Scientist: The target is Immunity protein 22 of a Chryseobacterium group polymorphic toxin system, or possibly one domain of it: MKIDISYIGKITIKSLRDYILDNELEDEKVIILNKYNFDDIILEHLSTYKESAKFPYYIIGTLIEEDPFSRISLNRIGVINDYDYDFDYNNEDSDLNFY

The starting nanobody is: QVQLVESGGGLVQPGGSLRLSCAASGFTMSRFAMSWVRQPPGKGLEWVSGINSNGDSTTYADSVEGRFTIIRDNDKKMVYLQMTSLKTEDTAVYYCAREPRSRRNVGPSLGEVEGQGTQVTVSS

Backbone model:
């Protein structure tokens, strides 16, 4: 699985949106985040919109997920194709796959 | 099975302080962002504060920023809300909530305001 890893500065809803637009990400792309950066996005959504984030989580049509493989460092983003995002992961998933 | 039990509410004078507690059980709390919400008399739920899973990041509603502090202790599975400079408009039932995570939290983890809450009354 090829992961395109980038630094985009502080990871926020806005910086993710700007990255998606600037790079014209195709519909099959998924952004994966380090656990803590993903938590920060969830928290930003809550504080900005005064409601819990809904899942699956999208920013302008691009799926945003927590990195299931612990390959994405803090303050980096990974971009993968959605067909490389293991859909069987949802069938085998439990909280045990993430720490 | 997820259980959130709020406590520490009471009657307090304006300008006073109070610390709310939330005991979590039935899930691995350290994997989740947590929040406090409140319900003032005759009103709907109002978000108060949030904290990320390891406690490094916190956010606050404008009305409480600078006066309230959210804290978590993952070892004890506790979340706290330290309230200072209390005002009469802070009168509400306070609830803690578990914020959902992305792909695995379909179903009952959404909107985890399920406890009895704890009543805070700020009155002269």
């Amino acid at each position: 699985m090829k992961i395109d890893i980038s630094y985009i500065g502080k990871i926020t809803i806005k910086s993710l949106r700007d990255y998606i637009l600037d790079n014209e990400l195709e519909d099959e792309k998924v952004i994966i985040l380090n656990k803590y950066n993903f938590d920060d996005i969830i928290l930003e959504h809550l504080s900005t919109y005064k409601e819990s984030a809904k899942f699956p989580y999208y920013i302008i049509g691009t799926l945003i997920e927590e990195d299931p493989f612990s390959r994405i460092s803090l303050n980096r983003i990974g971009v993968i194709n959605d067909y490389d995002y293991d859909f069987d992961y949802n069938n085998e998933d439990s909280d045990l796959n993430f720490y | 099975q997820v259980q959130l039990v709020e406590s520490g509410g009471g009657l307090v004078q304006p300008g006073g302080s109070l610390r709310l507690s939330c005991a979590a059980s039935g899930f691995t709390m350290s994997r989740f962002a947590m929040s406090w919400v409140r319900q003032p008399p005759g009103k709907g739920l109002e978000w108060v504060s949030g904290i990320n899973s390891n406690g490094d990041s916190t956010t606050y509603a404008d009305s409480v920023e600078g006066r309230f502090t959210i804290i978590r202790d993952n070892d004890k599975k506790m979340v706290y809300l330290q309230m200072t400079s209390l005002k009469t408009e802070d009168t509400a039932v306070y609830y803690c909530a578990r914020e959902p995570r992305s792909r695995r939290n379909v179903g009952p983890s959404l909107g985890e305001v399920e406890g009895q809450g704890t009543q805070v009354t700020v009155s002269s």

Where do they meet?

Colleague: Mainly along a target helix bearing Y36, acidic D39 and D40, and hydrophobic L43 and L46, then a loop containing S52 and F55, with E66 on a nearby strand. Every structure and binding outcome here is computed, not measured. Numbering is sequential along each chain, not an antibody scheme.

Scientist: True or false: N54R and the starting design bind about equally?

Colleague: False; N54R is predicted to bind better and becomes the working design. Both side chains rest against target Y36, so the contacts alone don't explain it. Arginine may cover the ring better or suit the acidic surroundings.

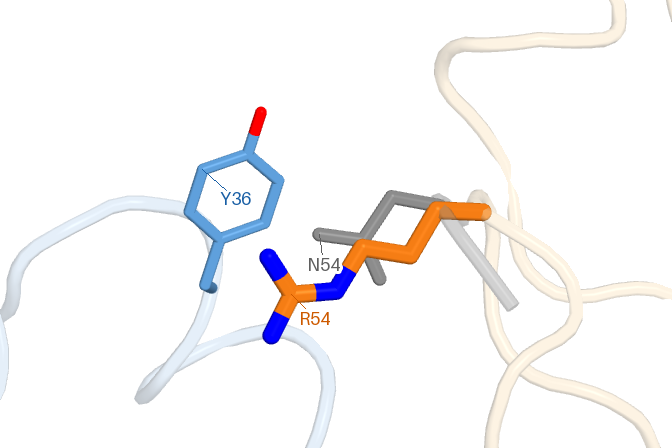
N54R beside target Y36, with the old side chain gray, the new one orange and target residues blue. The close-ups each come from a single predicted structure, whose polar contacts are dashed; the discussion ignores those that don't recur across predictions.

Scientist: Is binding gained or reduced with S102Y?

Colleague: Reduced, in the prediction, so serine stays. Serine grazes target F55, while tyrosine lies against target Y89 and binder R103 gains a salt bridge to target E65. These added contacts leave the decline unexplained.

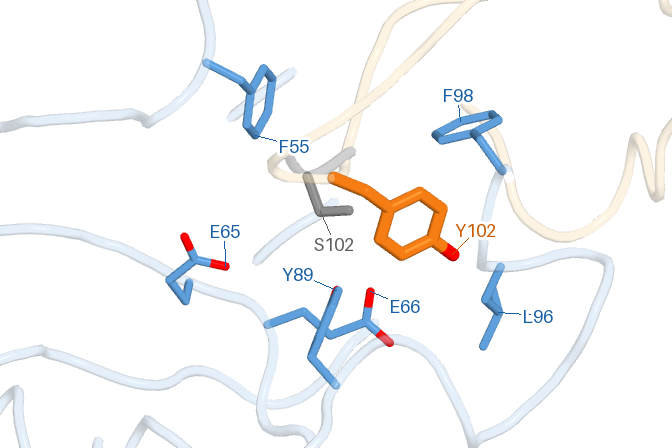
S102Y with target F55, E65 and Y89.

Scientist: Would S57N improve the working design?

Colleague: Yes, a large predicted improvement, and it is kept. Serine only brushes target L43. Asparagine settles against it and hydrogen-bonds to target D40, apparently having the reach to serve both.

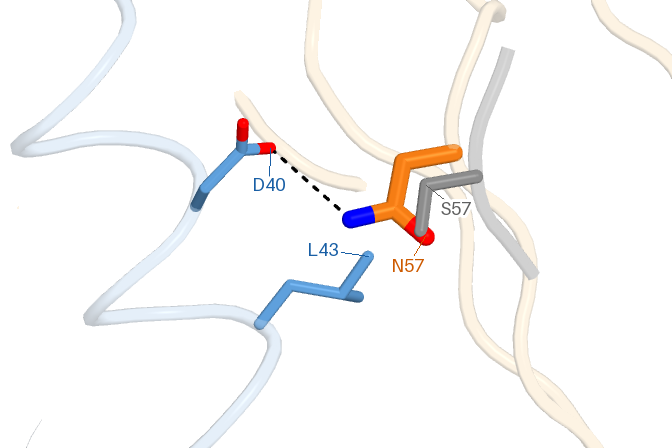
S57N with target D40 and L43.

Scientist: Suppose I claim that reverting with R54N makes no difference.

Colleague: The prediction disagrees: binding is worse, so arginine stays. Contact with target Y36 survives, but hydrogen bonds disappear between binder S53's backbone and target D39, and between binder R101 and target K35's backbone. Arginine may help seat the surrounding loops.

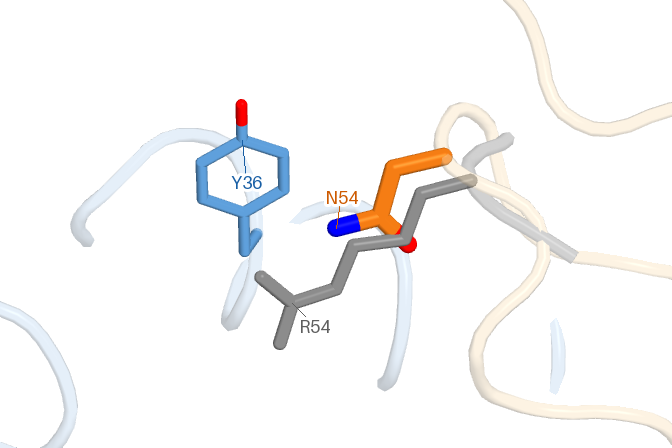
R54N with target Y36.

Scientist: Does R101L strengthen or weaken binding?

Colleague: It greatly weakens predicted binding and is dropped. Arginine forms salt bridges with target D39 and E66, leans on target F38 and hydrogen-bonds to target K35's backbone. Leucine can't supply those polar links, and the nanobody has no reliable placement.

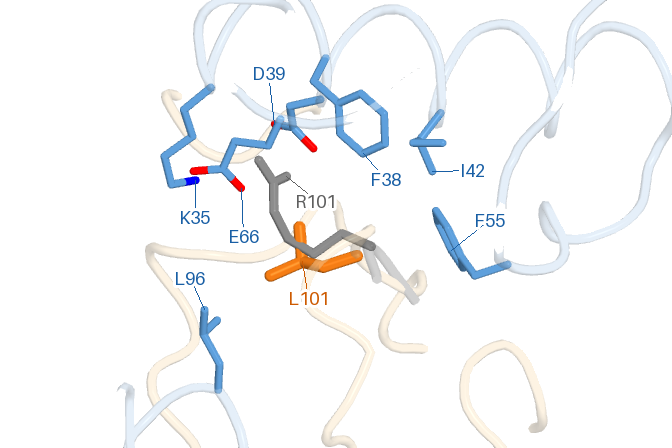
R101L with target K35, F38, D39 and E66.

Scientist: Would switching to F32E help?

Colleague: No, it's a large predicted setback. Phenylalanine skims target D39; glutamate holds no stable contact, perhaps repelled by the acidic surface. The nanobody shifts, and its R31 loses a salt bridge to target E66. New hydrogen bonds to target Y85 and S52 evidently don't compensate.

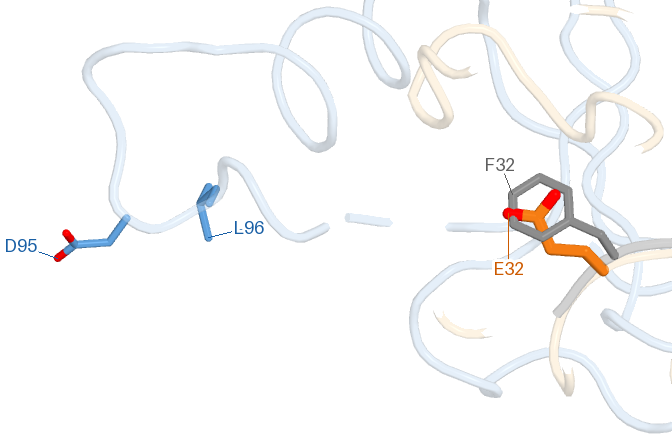
F32E with target D95 and L96.

Scientist: True or false: S35Y binds about as well as the working design?

Colleague: False; its predicted binding is far worse. Serine lightly touches target L46, and with tyrosine no dependable arrangement emerges. There may be no room for the ring.

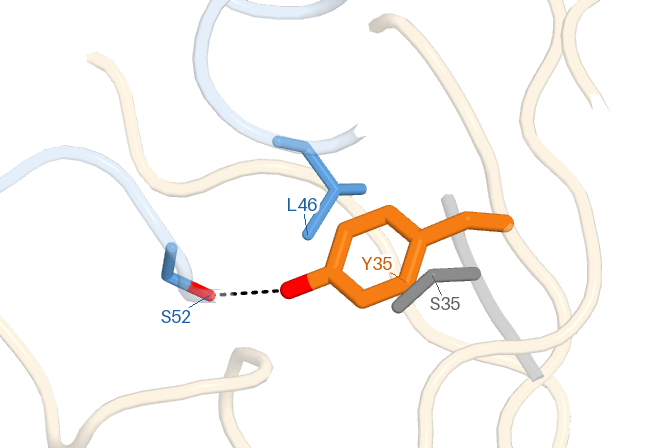
S35Y with target L46 and S52.

Scientist: Is binding gained or lost with P100L?

Colleague: Predicted binding falls sharply. Proline nestles against target S52 and F55; leucine keeps only F55. Binder R104 picks up target Y89, but binder R31 loses its bridge to target E66. Proline's rigidity probably shapes this loop.

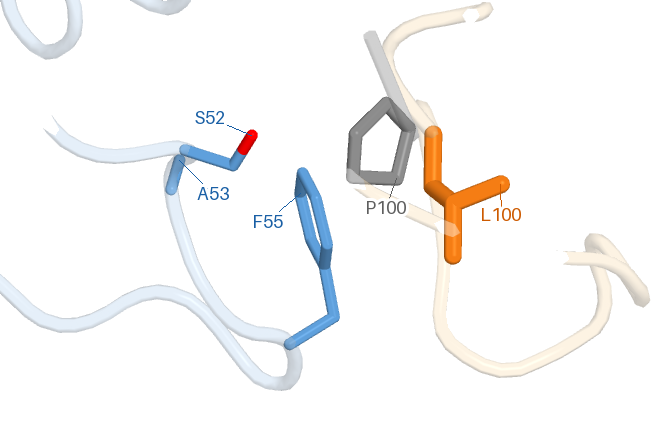
P100L with target S52, A53 and F55.

Scientist: Would S53N be an upgrade?

Colleague: No, a predicted setback. Serine hydrogen-bonds to target D39 through both backbone and side chain. Asparagine keeps the backbone bond and touches target Y36 and D39, while binder A33's backbone also bonds to D39. Losing the hydroxyl's bond seems to outweigh these additions.

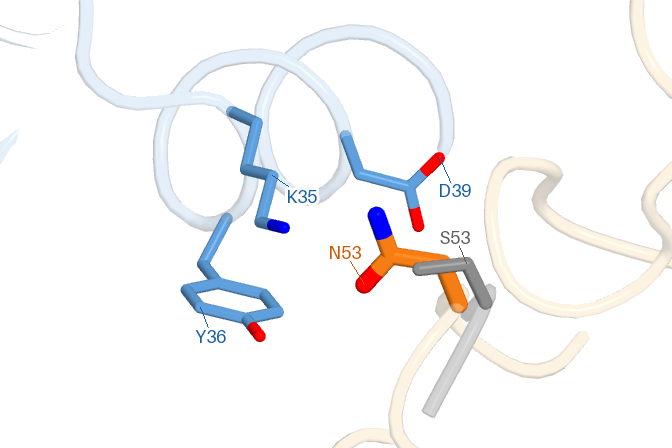
S53N with target K35, Y36 and D39.

Scientist: My claim for this round is that R98T leaves binding about level.

Colleague: False; it's modelled as worse. Binder R98 just reaches target F98, and threonine has no lasting contact. The nanobody moves and makes other contacts, but its R31 leaves target E66 and its P100 leaves target S52 and F55. Arginine may support the loop's shape.

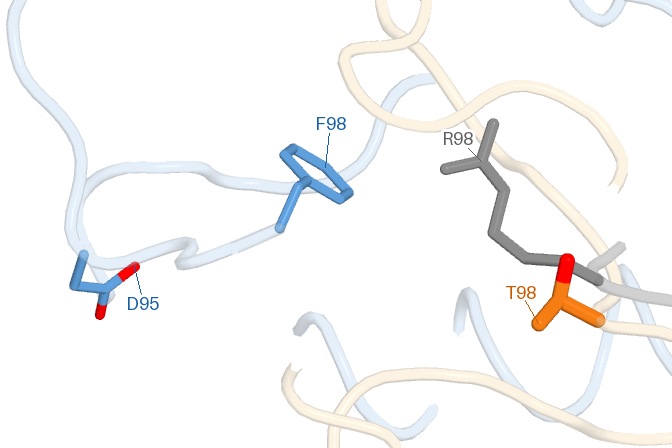
R98T with target D95 and F98.

Scientist: Does N57D raise or lower binding?

Colleague: It lowers predicted binding greatly. Contact with target L43 persists, but a negative charge replaces the hydrogen-bond donor beside target D40, probably repelling it. Binder R101 also loses its bond to target K35's backbone.

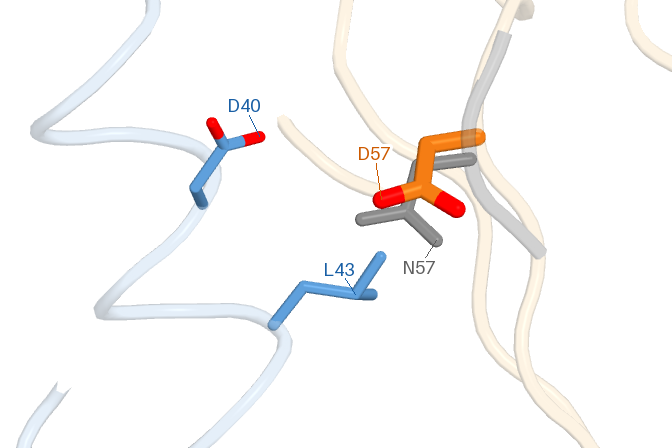
N57D with target D40 and L43.

Scientist: Would we do better with R101I?

Colleague: No, it's a major predicted setback. As with leucine, no trustworthy placement appears. Neither hydrophobic shape substitutes for arginine, suggesting that its charge and reach toward target D39 and E66 matter.

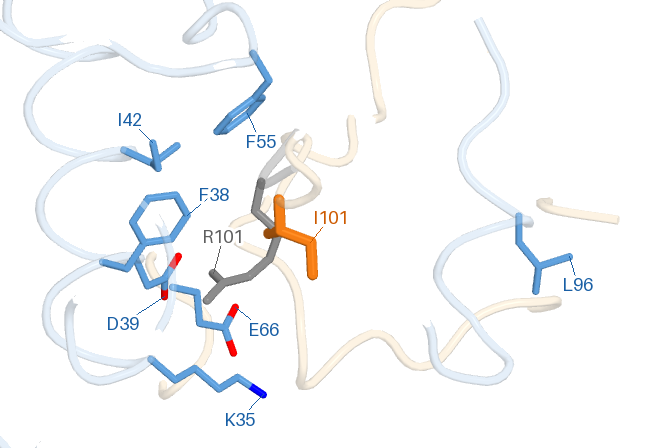
R101I with target F38, D39, I42 and E66.

Scientist: N52M and the working design bind about equally: true or false?

Colleague: False; predicted binding is far worse. Asparagine hydrogen-bonds to target D40, while the methionine variant has no convincing docking position. The missing donor, the extra length or both could be responsible.

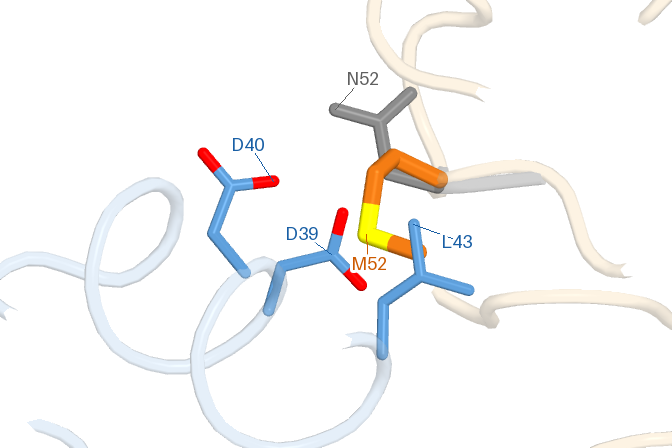
N52M laid onto the earlier design's pose, with target D39, D40 and L43.

Scientist: Is binding gained or reduced with S109T?

Colleague: Neither; the prediction is about unchanged. Both residues merely graze target S52, so the extra methyl seems to add nothing. Serine stays.

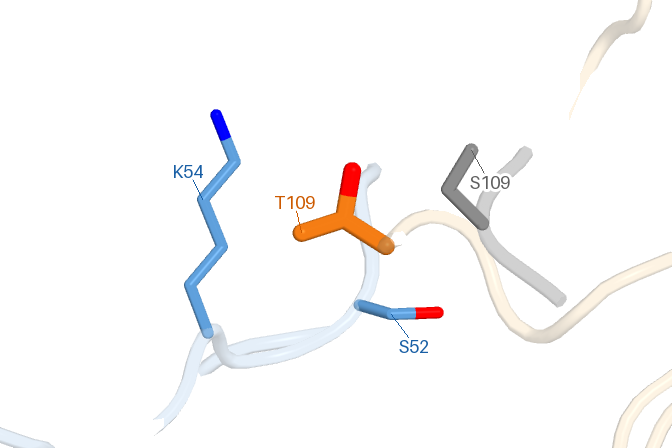
S109T with target S52 and K54.

Scientist: Would adopting P108N improve things?

Colleague: No, it's predicted to be a sideways move. Either residue only brushes target S52. Binder A33 gains a backbone bond to target D39 and binder R103 meets target F55, without evident benefit. The working design remains N54R+S57N.

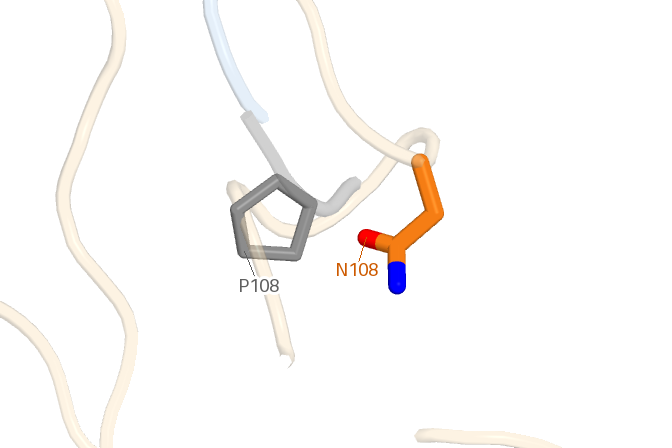
Close-up of P108N on the binder.

Scientist: Is it true that P108G binds about like the working design?

Colleague: No, it's predicted to bind better and is kept. Glycine's backbone hydrogen-bonds to target K54, the backbones of binder S109 and G111 bond to target S52, and binder R103 meets target F55. Since asparagine brings no gain, glycine's particular flexibility or small size probably lets the loop settle closer.

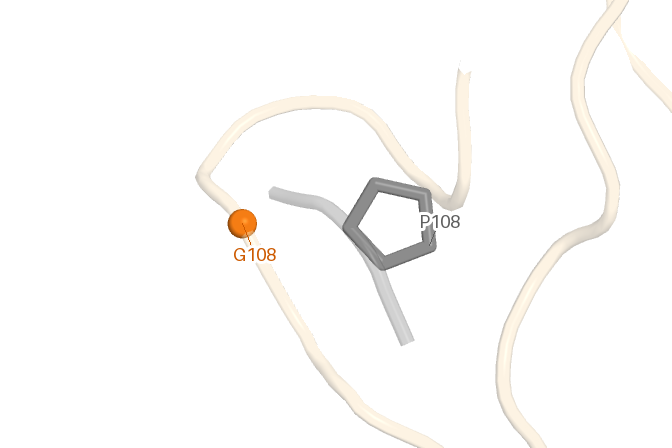
Close-up of P108G on the binder.

Scientist: Does binding rise or fall with S53K?

Colleague: It falls steeply in the prediction, so serine stays. Like asparagine, lysine touches target Y36 and D39 and keeps the backbone bond to D39 but not the side-chain one. Binder R101 also loses target F38 and its bridge to target D39, and binder R31 loses target E66. Lysine may crowd or repel those arginines.

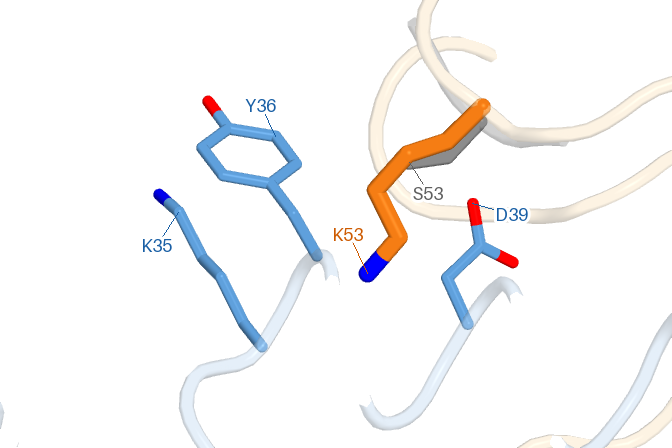
S53K with target K35, Y36 and D39.

Scientist: Which design ranks highest overall?

Colleague: N54R+S57N+P108G, with a confidently modelled interface and far better predicted binding than the start: QVQLVESGGGLVQPGGSLRLSCAASGFTMSRFAMSWVRQPPGKGLEWVSGINSRGDNTTYADSVEGRFTIIRDNDKKMVYLQMTSLKTEDTAVYYCAREPRSRRNVGGSLGEVEGQGTQVTVSS

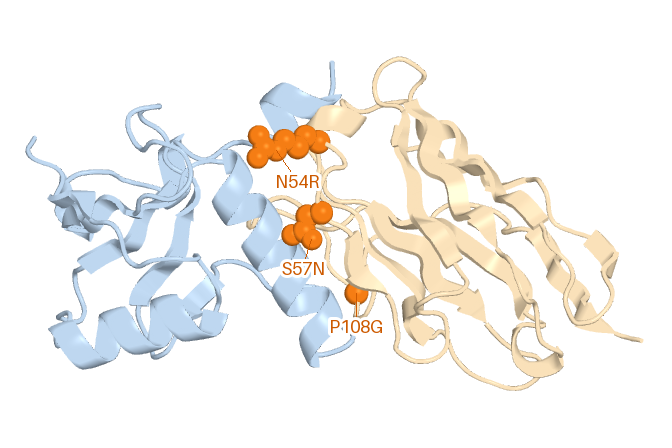
The final complex, with the target pale blue, the binder pale orange and side chains differing from the start as orange spheres.

Scientist: So what does this target want from a binder?

Colleague: The predictions favor well-placed hydrogen-bond donors facing its acidic helix: binder N52 and N57 at target D40, and little S53 at target D39. They favor arginine at binder 101, spanning target D39 and E66, and at 54, against target Y36. Along the target's S52 to F55 loop, they prefer proline at binder 100 but glycine at 108. Binder W47, T59 and E99 cover target L43 and L46, though no round tests them.

They disfavor acids at binder 32 and 57, larger residues at 35, 52, 53 and 102, and hydrophobic replacements at 101. Even positive charge needs the proper place, as S53K suggests. They also favor keeping binder F32 and R98, which hardly touch the target but may hold the interface in position.